The binder covers a largely helical surface of an ATPase from a Nitrospirota bacterium, where tryptophans and small aliphatic side chains lie beside charged and polar ones. All structures and binding effects here are computed, not measured, and may be mistaken.

Target sequence: MFIRLIAPESLHLGFASAGVECIPVETAQDAWPVIAESIAQPDLAILLIATTIAEPWRAELEQVQASRAFPLILEIPDLAHEPPRGADILSSLMTRFGLKV

Starting nanobody sequence: QVQLQESGGGLVQAGGSLRLTCALSERISSLGAMGWFRQPPGKEREFVASLRTRDGSTHYTDSVKGRFTISRDNAENTLYLQMNSLKTEDTAVYYCAATYINRPRDPKFYLYWGQGTQVTVSS

Computed backbone of the complex, before any changes:
């Protein structure tokens, strides 16, 4: 069971340090193949997607989320100017949703 | 983790018939759409037929209309493609695919794919 982030590389540092598998995608138009592959992964618990990457695909993501419990699909904000706090974001999500990772 | 497995491919003479079967590991009613795609030798994968699960509506590429029929059996969790009046140009690897997304004709929105079954139509 693992957690994946699809985001521009600039957002990866704090999440990668927390053990999140980070996939670099710089434009939203290039993201869908990576998103679709991720949703099909049997062991993915949480799929994190940068807001700027997720925006054009929200209708499709909502249809997936409505149809199955895993992966849990969450958007994260663009935090390029803040310290990377991926471990804190991840910890908050785990507590909020009762997940043991 | 929808798993798909195709069967029913083989060698058949032109004018003949085959029925492809796709067994699914999840209930068909939980999906948005299901479809059949094919990859002819040396060509890209192309759309053949799809079924929207909500209303049962079907869609076909022009070259197979009137010859191929997509159908489902919800109790057996199975998708079918009945192929009649087969032509040599129908020779391809056929793939079953499924998705939660209601875009039944667009392959990029299909999330789960089978491994494919070979159909060869001889003249």
């Amino acid at each position: 069971m693992f957690i994946r982030l699809i985001a521009p590389e600039s957002l990866h540092l704090g999440f990668a340090s927390a053990g999140v598998e980070c996939i670099p995608v710089e434009t939203a138009q290039d993201a869908w193949p990576v998103i679709a592959e991720s949703i099909a992964q049997p062991d993915l618990a949480i799929l994190l997607i940068a807001t700027t990457i997720a925006e054009p695909w929200r209708a499709e993501l909502e249809q997936v989320q409505a149809s199955r419990a895993f992966p849990l699909i969450l958007e994260i904000p663009d935090l390029a100017h803040e310290p990377p706090r991926g471990a804190d974001i991840l910890s908050s999500l785990m507590t909020r949703f009762g997940l043991k990772v | 983790q929808v798993q798909l497995q195709e069967s029913g491919g083989g060698l058949v003479q032109a004018g003949g018939s085959l029925r492809l079967t796709c067994a699914l590991s999840e209930r068909i009613s939980s999906l948005g759409a299901m479809g059949w795609f094919r990859q002819p030798p040396g060509k890209e994968r192309e759309f053949v037929a799809s079924l929207r699960t909500r209303d049962g509506s079907t869609h076909y590429t022009d070259s197979v209309k009137g010859r191929f029929t997509i159908s489902r059996d919800n109790a057996e969790n199975t998708l079918y493609l009945q192929m009649n009046s087969l032509k040599t140009e129908d020779t391809a690897v056929y793939y079953c695919a499924a998705t939660y997304i209601n875009r039944p004709r667009d392959p990029k929105f299909y999330l789960y794919w089978g491994q494919g079954t070979q159909v060869t139509v001889s003249s």

Numbering is sequential along each chain and follows no antibody scheme. The starting nanobody makes nearly all its contacts through its third hypervariable loop, CDR3. Every substitution is in the binder, and each variant is built on and compared with the best design so far.

## Variant 1

Ser30→Tyr in CDR1 accompanies Ile101→Leu and Lys108→Arg in CDR3. Ser30 grazes target Ser67, Ile101 packs against target Trp32, Glu60 and Val64, and Lys108 rests on Trp32 and forms a backbone hydrogen bond with it. Predicted binding weakens greatly, and no reliable pose emerges. Two substitutions are conservative, but the effects of the three cannot be separated.

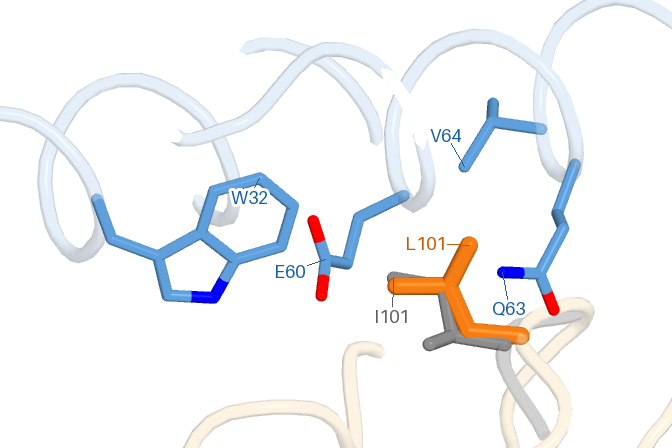
Ile101→Leu overlaid on the earlier pose, with the old side chain gray, the new one orange, and target Trp32, Glu60, Gln63 and Val64 blue. These views use one predicted model apiece and draw its polar contacts as dashes; the text follows the consensus of the predictions, so the two can differ.

## Variant 2

Phe109→Tyr adds a hydroxyl to a CDR3 ring lying against target Trp32, Trp57 and Glu60. This is predicted to weaken binding severely, leaving the pose uncertain. The tryptophan-lined site may lack room or a hydrogen-bond partner for the hydroxyl.

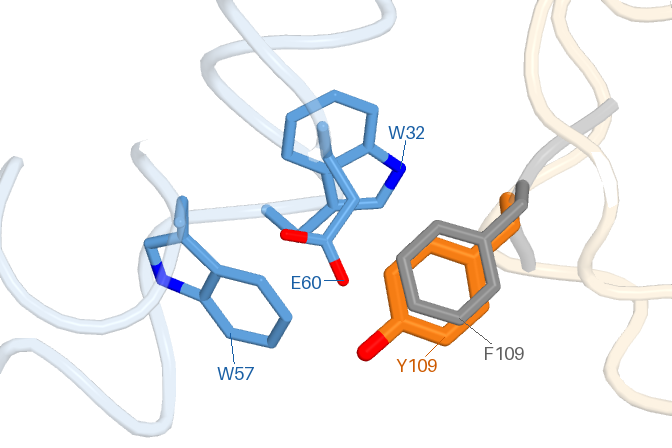
Phe109→Tyr with target Trp32, Trp57 and Glu60.

## Variant 3

Asn102→Tyr replaces a CDR3 residue that makes a backbone hydrogen bond to target Gln63. Binding is predicted to weaken sharply, with no dependable placement. A backbone bond need not depend on the side chain, so the bulky ring may instead disturb the loop's shape.

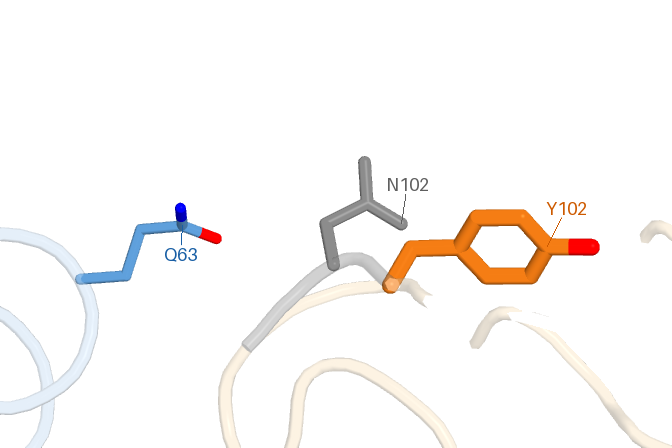
Asn102→Tyr overlaid on the earlier pose, beside target Gln63.

## Variant 4

Leu31→Phe enlarges a CDR1 residue with no steady target contact. The substitution is predicted to strengthen binding and is carried forward. Phe31 makes no steady contact here either, so the contacts do not explain the gain.

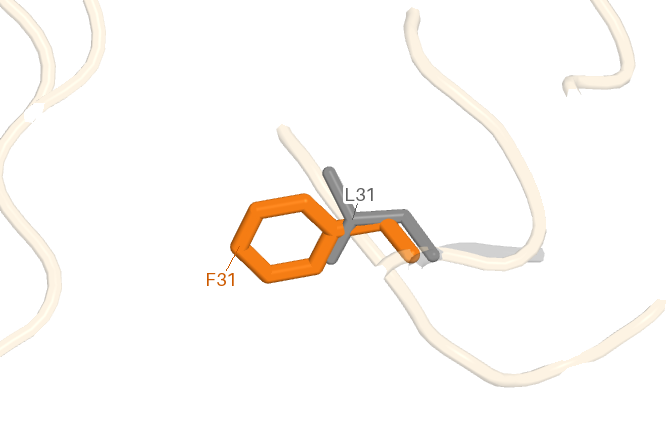
Leu31→Phe, with no target residue near enough to draw.

## Variant 5

Tyr100→Asp removes a CDR3 ring that lies across target Val64, Ser67 and Arg68. Predicted binding is essentially unchanged, and Tyr100 stays. The aspartate loses Val64 but touches Ser67 and forms a salt bridge with Arg68, which binder Phe31 now also meets. Charge pairing plausibly offsets the lost packing.

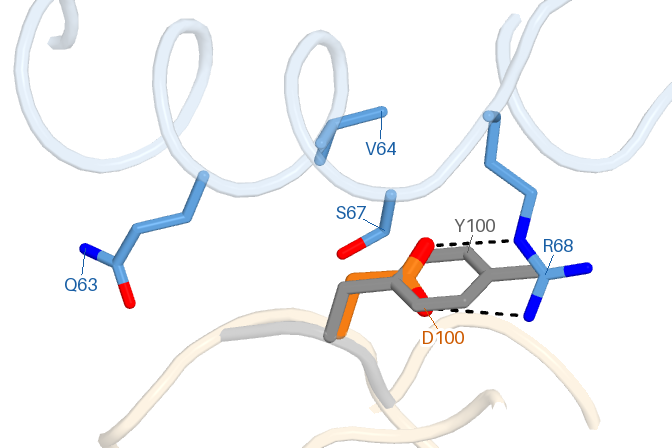
Tyr100→Asp with target Gln63, Val64, Ser67 and Arg68.

## Variant 6

Thr53→Trp, at a CDR2 position without steady target contact, is paired with Phe109→Tyr, at the ring against target Trp32, Trp57 and Glu60. The pair is predicted to weaken binding greatly, and the pose is unresolved. Tyr109 had this effect alone, so little can be inferred about Trp53.

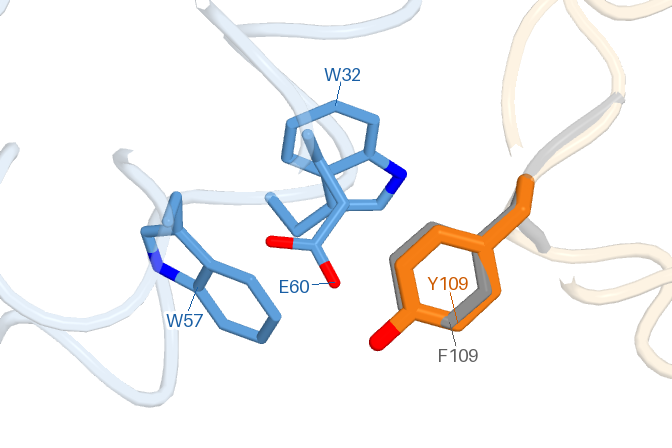
Phe109→Tyr overlaid on the earlier pose, with target Trp32, Trp57 and Glu60.

## Variant 7

Ile101→Phe, Asn102→Asp and Phe109→Asp alter the two hydrophobic residues touching target Trp32 and Glu60, along with the residue bonded to target Gln63. Predicted binding weakens drastically, with no trustworthy complex. A carboxylate at 109, among tryptophans and near the negative Glu60, is a likely cause, although it is not isolated.

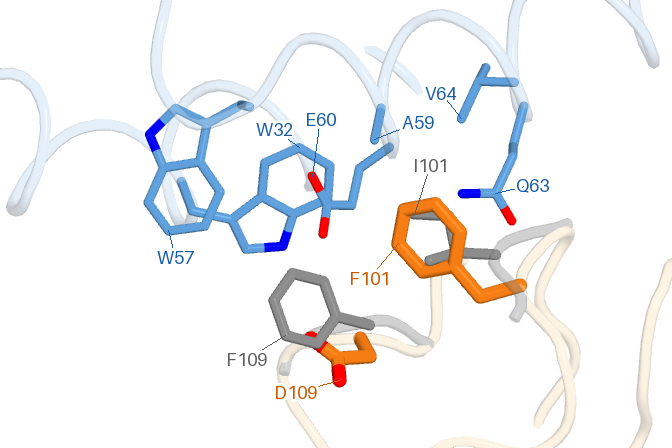
Ile101→Phe and Phe109→Asp overlaid on the earlier pose, with target Trp32, Trp57, Glu60, Gln63 and Val64.

## Variant 8

Phe109→Ala removes the ring beside the target's tryptophans, while Leu111→Phe enlarges the CDR3 residue resting on target Ala36. Together they are predicted to weaken binding severely, and the nanobody finds no settled position. A cavity at 109, crowding at 111, or both could be responsible.

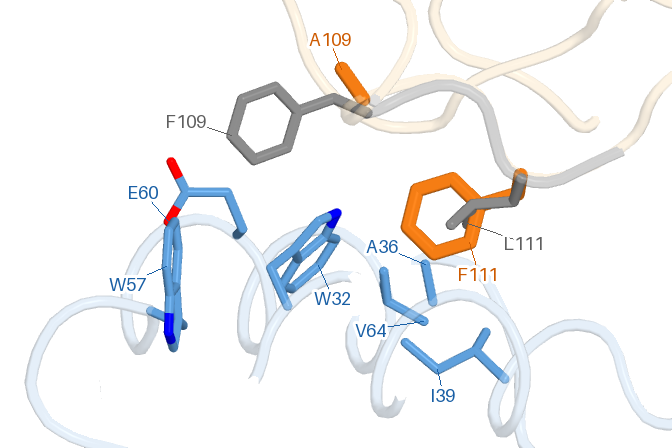
Leu111→Phe and Phe109→Ala overlaid on the earlier pose, with target Trp32, Ala36, Ile39, Trp57, Glu60 and Val64.

## Variant 9

Tyr100→Asn, Leu111→Val and Tyr112→Val shrink three CDR3 residues that cover, respectively, the target's Val64, Ser67 and Arg68 patch, Ala36 and Ala40. Binding is predicted to weaken greatly, without a credible pose. The smaller side chains may collectively bury too little surface.

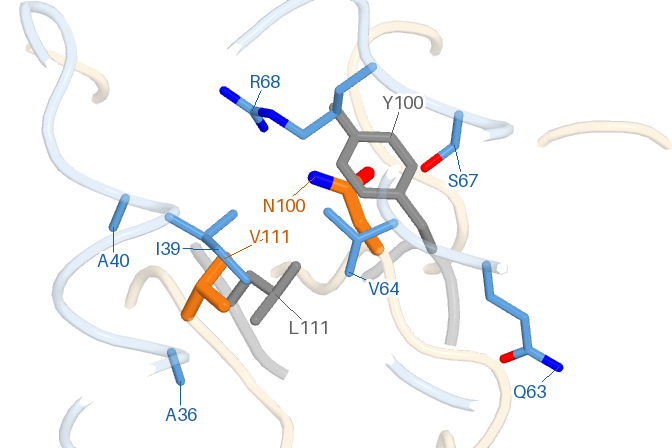
Tyr100→Asn and Leu111→Val with target Ala36, Ile39, Ala40, Gln63, Val64, Ser67 and Arg68.

## Variant 10

Tyr100→Phe, Lys108→Trp and Leu111→Phe change the residues on the target's Val64, Ser67 and Arg68 patch, on Trp32 and on Ala36, respectively. The combination is predicted to weaken binding sharply and leaves the arrangement in doubt. Rings at 108 and 111 may overfill the interface, but neither is tested alone.

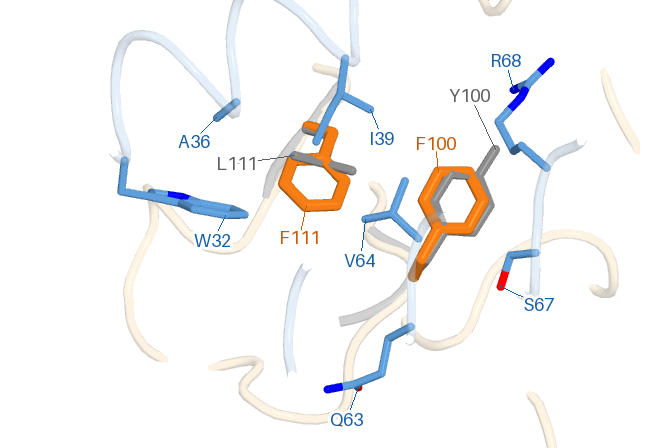
Tyr100→Phe and Leu111→Phe overlaid on the earlier pose, with target Trp32, Ala36, Ile39, Gln63, Val64, Ser67 and Arg68.

## Variant 11

Tyr100→Asn replaces the ring on target Val64, Ser67 and Arg68, and Leu111→Ile reshapes the side chain on target Ala36. Predicted binding strengthens, and both are carried forward. Asn100 touches and hydrogen-bonds to Ser67, Ile111 reaches Ile39 and Ala40 as well as Ala36, and binder Tyr112 packs against Arg68. Isoleucine's branching may fit this nonpolar helix face better, though the credit is shared. Asn100 is evidently tolerated, which points to the valines in variant 9.

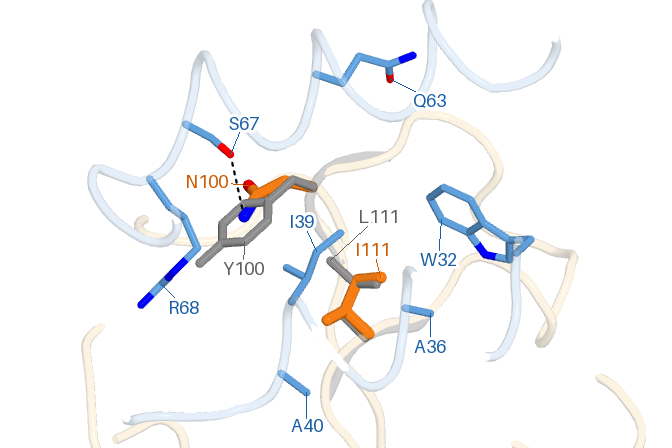
Leu111→Ile and Tyr100→Asn with target Trp32, Ala36, Ile39, Ala40, Gln63, Ser67 and Arg68.

## Variant 12

Lys108→Ala truncates a residue that now lies against target Trp32 and Trp57 and retains its backbone hydrogen bond to Trp32. This alone is predicted to weaken binding greatly, and no clear pose remains. Lysine's long, flexible, charged side chain may suit the aromatic surface or support the loop in ways a methyl group cannot.

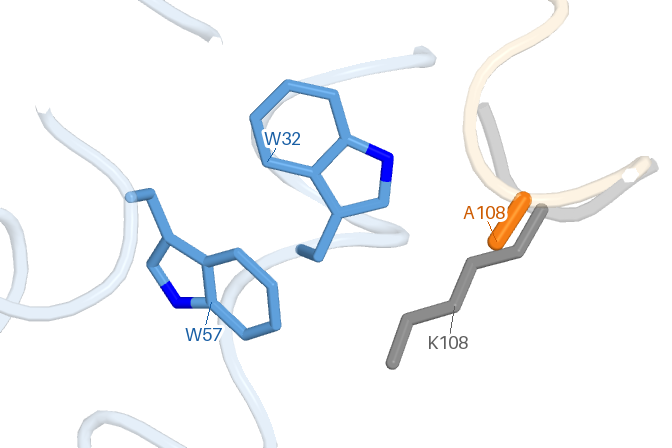
Lys108→Ala overlaid on the earlier pose, with target Trp32 and Trp57.

## Variant 13

Thr53→Val, Asn100→Asp and Asn102→Asp change a residue without steady target contact and those hydrogen-bonded to target Ser67 and Gln63, respectively. The set is predicted to strengthen binding and becomes the best design so far.

Asp100 packs against Val64, Ser67 and Arg68 and forms a salt bridge with Arg68. Asp102 keeps the backbone bond to Gln63, and Val53 still makes no steady contact. Binder Val2 now touches Arg68, and binder Ser30 gains a hydrogen bond to Arg68 and a backbone one to Ser67. Meanwhile, Lys108 stops packing on Trp32 and Tyr112 leaves Arg68. The network around Arg68 may explain the gain, but Asp100 alone was neutral in variant 5 and cannot take sole credit.

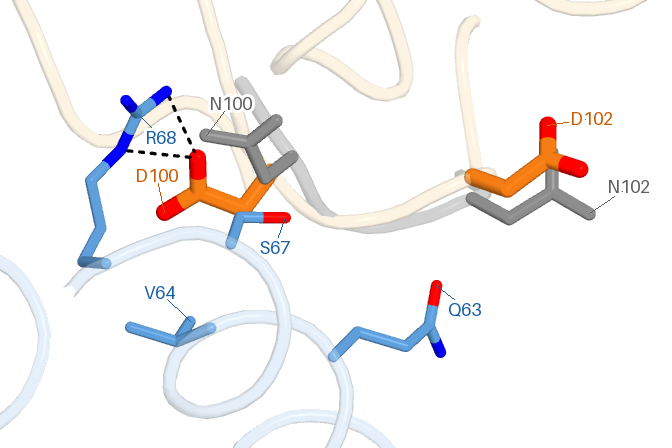
Asn100→Asp and Asn102→Asp with target Gln63, Val64, Ser67 and Arg68.

## Variant 14

Phe31→Leu, Ile101→Met and Tyr112→Arg replace, respectively, the ring now on target Arg68, the residue against target Trp32, Glu60, Gln63 and Val64, and the ring on target Ile39 and Ala40. Predicted binding weakens severely, with no convincing pose. Reversing the gain at 31, adding flexibility at 101 and placing a charge on nonpolar surface could each contribute.

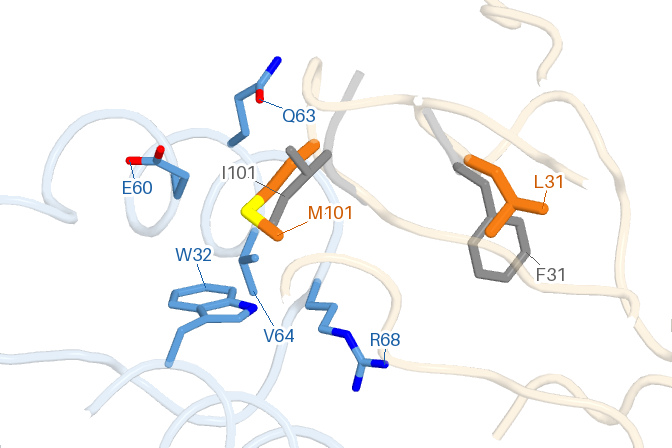
Ile101→Met and Phe31→Leu with target Trp32, Glu60, Gln63, Val64 and Arg68.

## Variant 15

Asp100→Ala, Phe109→Leu and Tyr112→Trp alter the salt-bridge partner of target Arg68, the ring against the target's tryptophans and the ring on target Ile39 and Ala40. The variant is predicted to weaken binding, though it keeps a defined pose. Ala100 touches only Val64, and Leu109 keeps Trp32 and Glu60 but loses Trp57. Trp112 retains Ile39 and Ala40 and adds Arg68, while binder Val2 and Ser30 lose their contacts around Arg68. The thinner polar network and reduced packing probably outweigh the added contact.

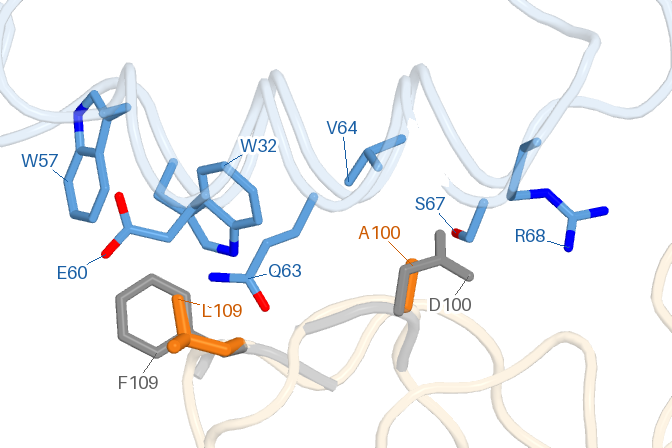
Asp100→Ala and Phe109→Leu with target Trp32, Trp57, Glu60, Gln63, Val64, Ser67 and Arg68.

## Variant 16

Asp100→Ile replaces the carboxylate paired with target Arg68, and Tyr112→Asn replaces the ring on target Ile39 and Ala40. Binding is predicted to weaken greatly, and the complex cannot be modelled reliably. Both substitutions plausibly mismatch their surroundings, putting a hydrocarbon beside a charge and a small amide on a nonpolar patch.

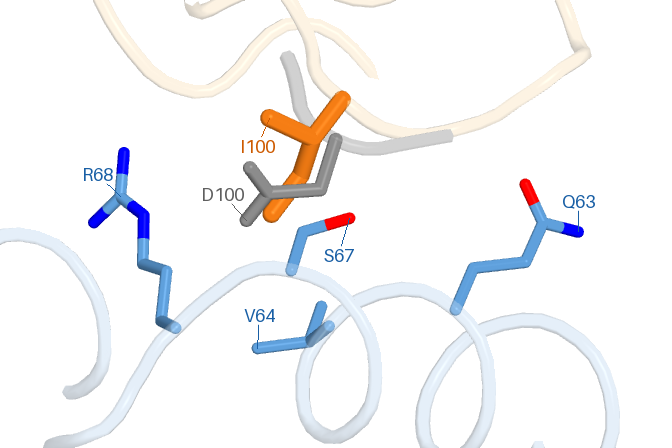
Asp100→Ile with target Gln63, Val64, Ser67 and Arg68.

## Final design and target preferences

Variant 13 is the best overall, differing from the start by Leu31→Phe, Thr53→Val, Tyr100→Asp, Asn102→Asp and Leu111→Ile. Its modelled interface is confident, and it is predicted to bind much more strongly than the starting nanobody.

Final sequence: QVQLQESGGGLVQAGGSLRLTCALSERISSFGAMGWFRQPPGKEREFVASLRVRDGSTHYTDSVKGRFTISRDNAENTLYLQMNSLKTEDTAVYYCAATDIDRPRDPKFYIYWGQGTQVTVSS

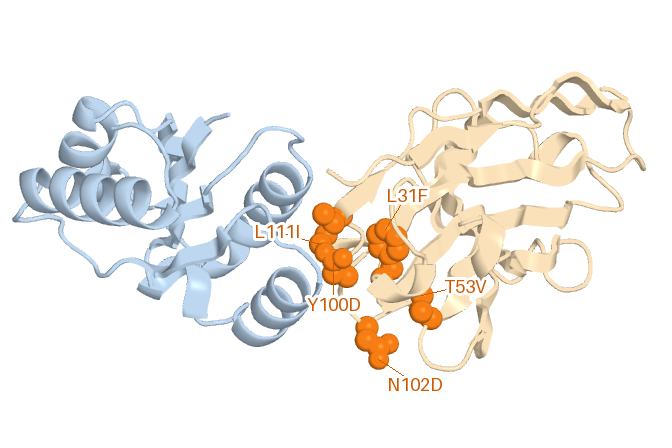
The final complex, with the target pale blue, the binder pale orange and side chains that differ from the start as orange spheres.

The predictions favor a closely fitted hydrophobic center in CDR3: Phe109 against target Trp32 and Trp57, Ile101 against Trp32 and Val64, Ile111 along Ala36, Ile39 and Ala40, and an aromatic residue at 112 over Ile39 and Ala40. They also favor keeping Lys108, with its backbone bond to Trp32.

At the polar edge, they favor aspartate at 100 facing target Arg68, which binder Glu26 also pairs with, Ser30 hydrogen-bonds to, and Val2 and Phe31 pack against. A small polar residue suits 102, beside target Gln63. Binder Arg103 forms a salt bridge with target Glu60 but is never varied.

The clearest substitutions to avoid are tyrosine at 102 or 109 and alanine at 108, each predicted to weaken binding greatly by itself. Replacing Ile101, putting a ring at 111 and removing the ring at 112 also appear unfavorable, though only in combination with other substitutions.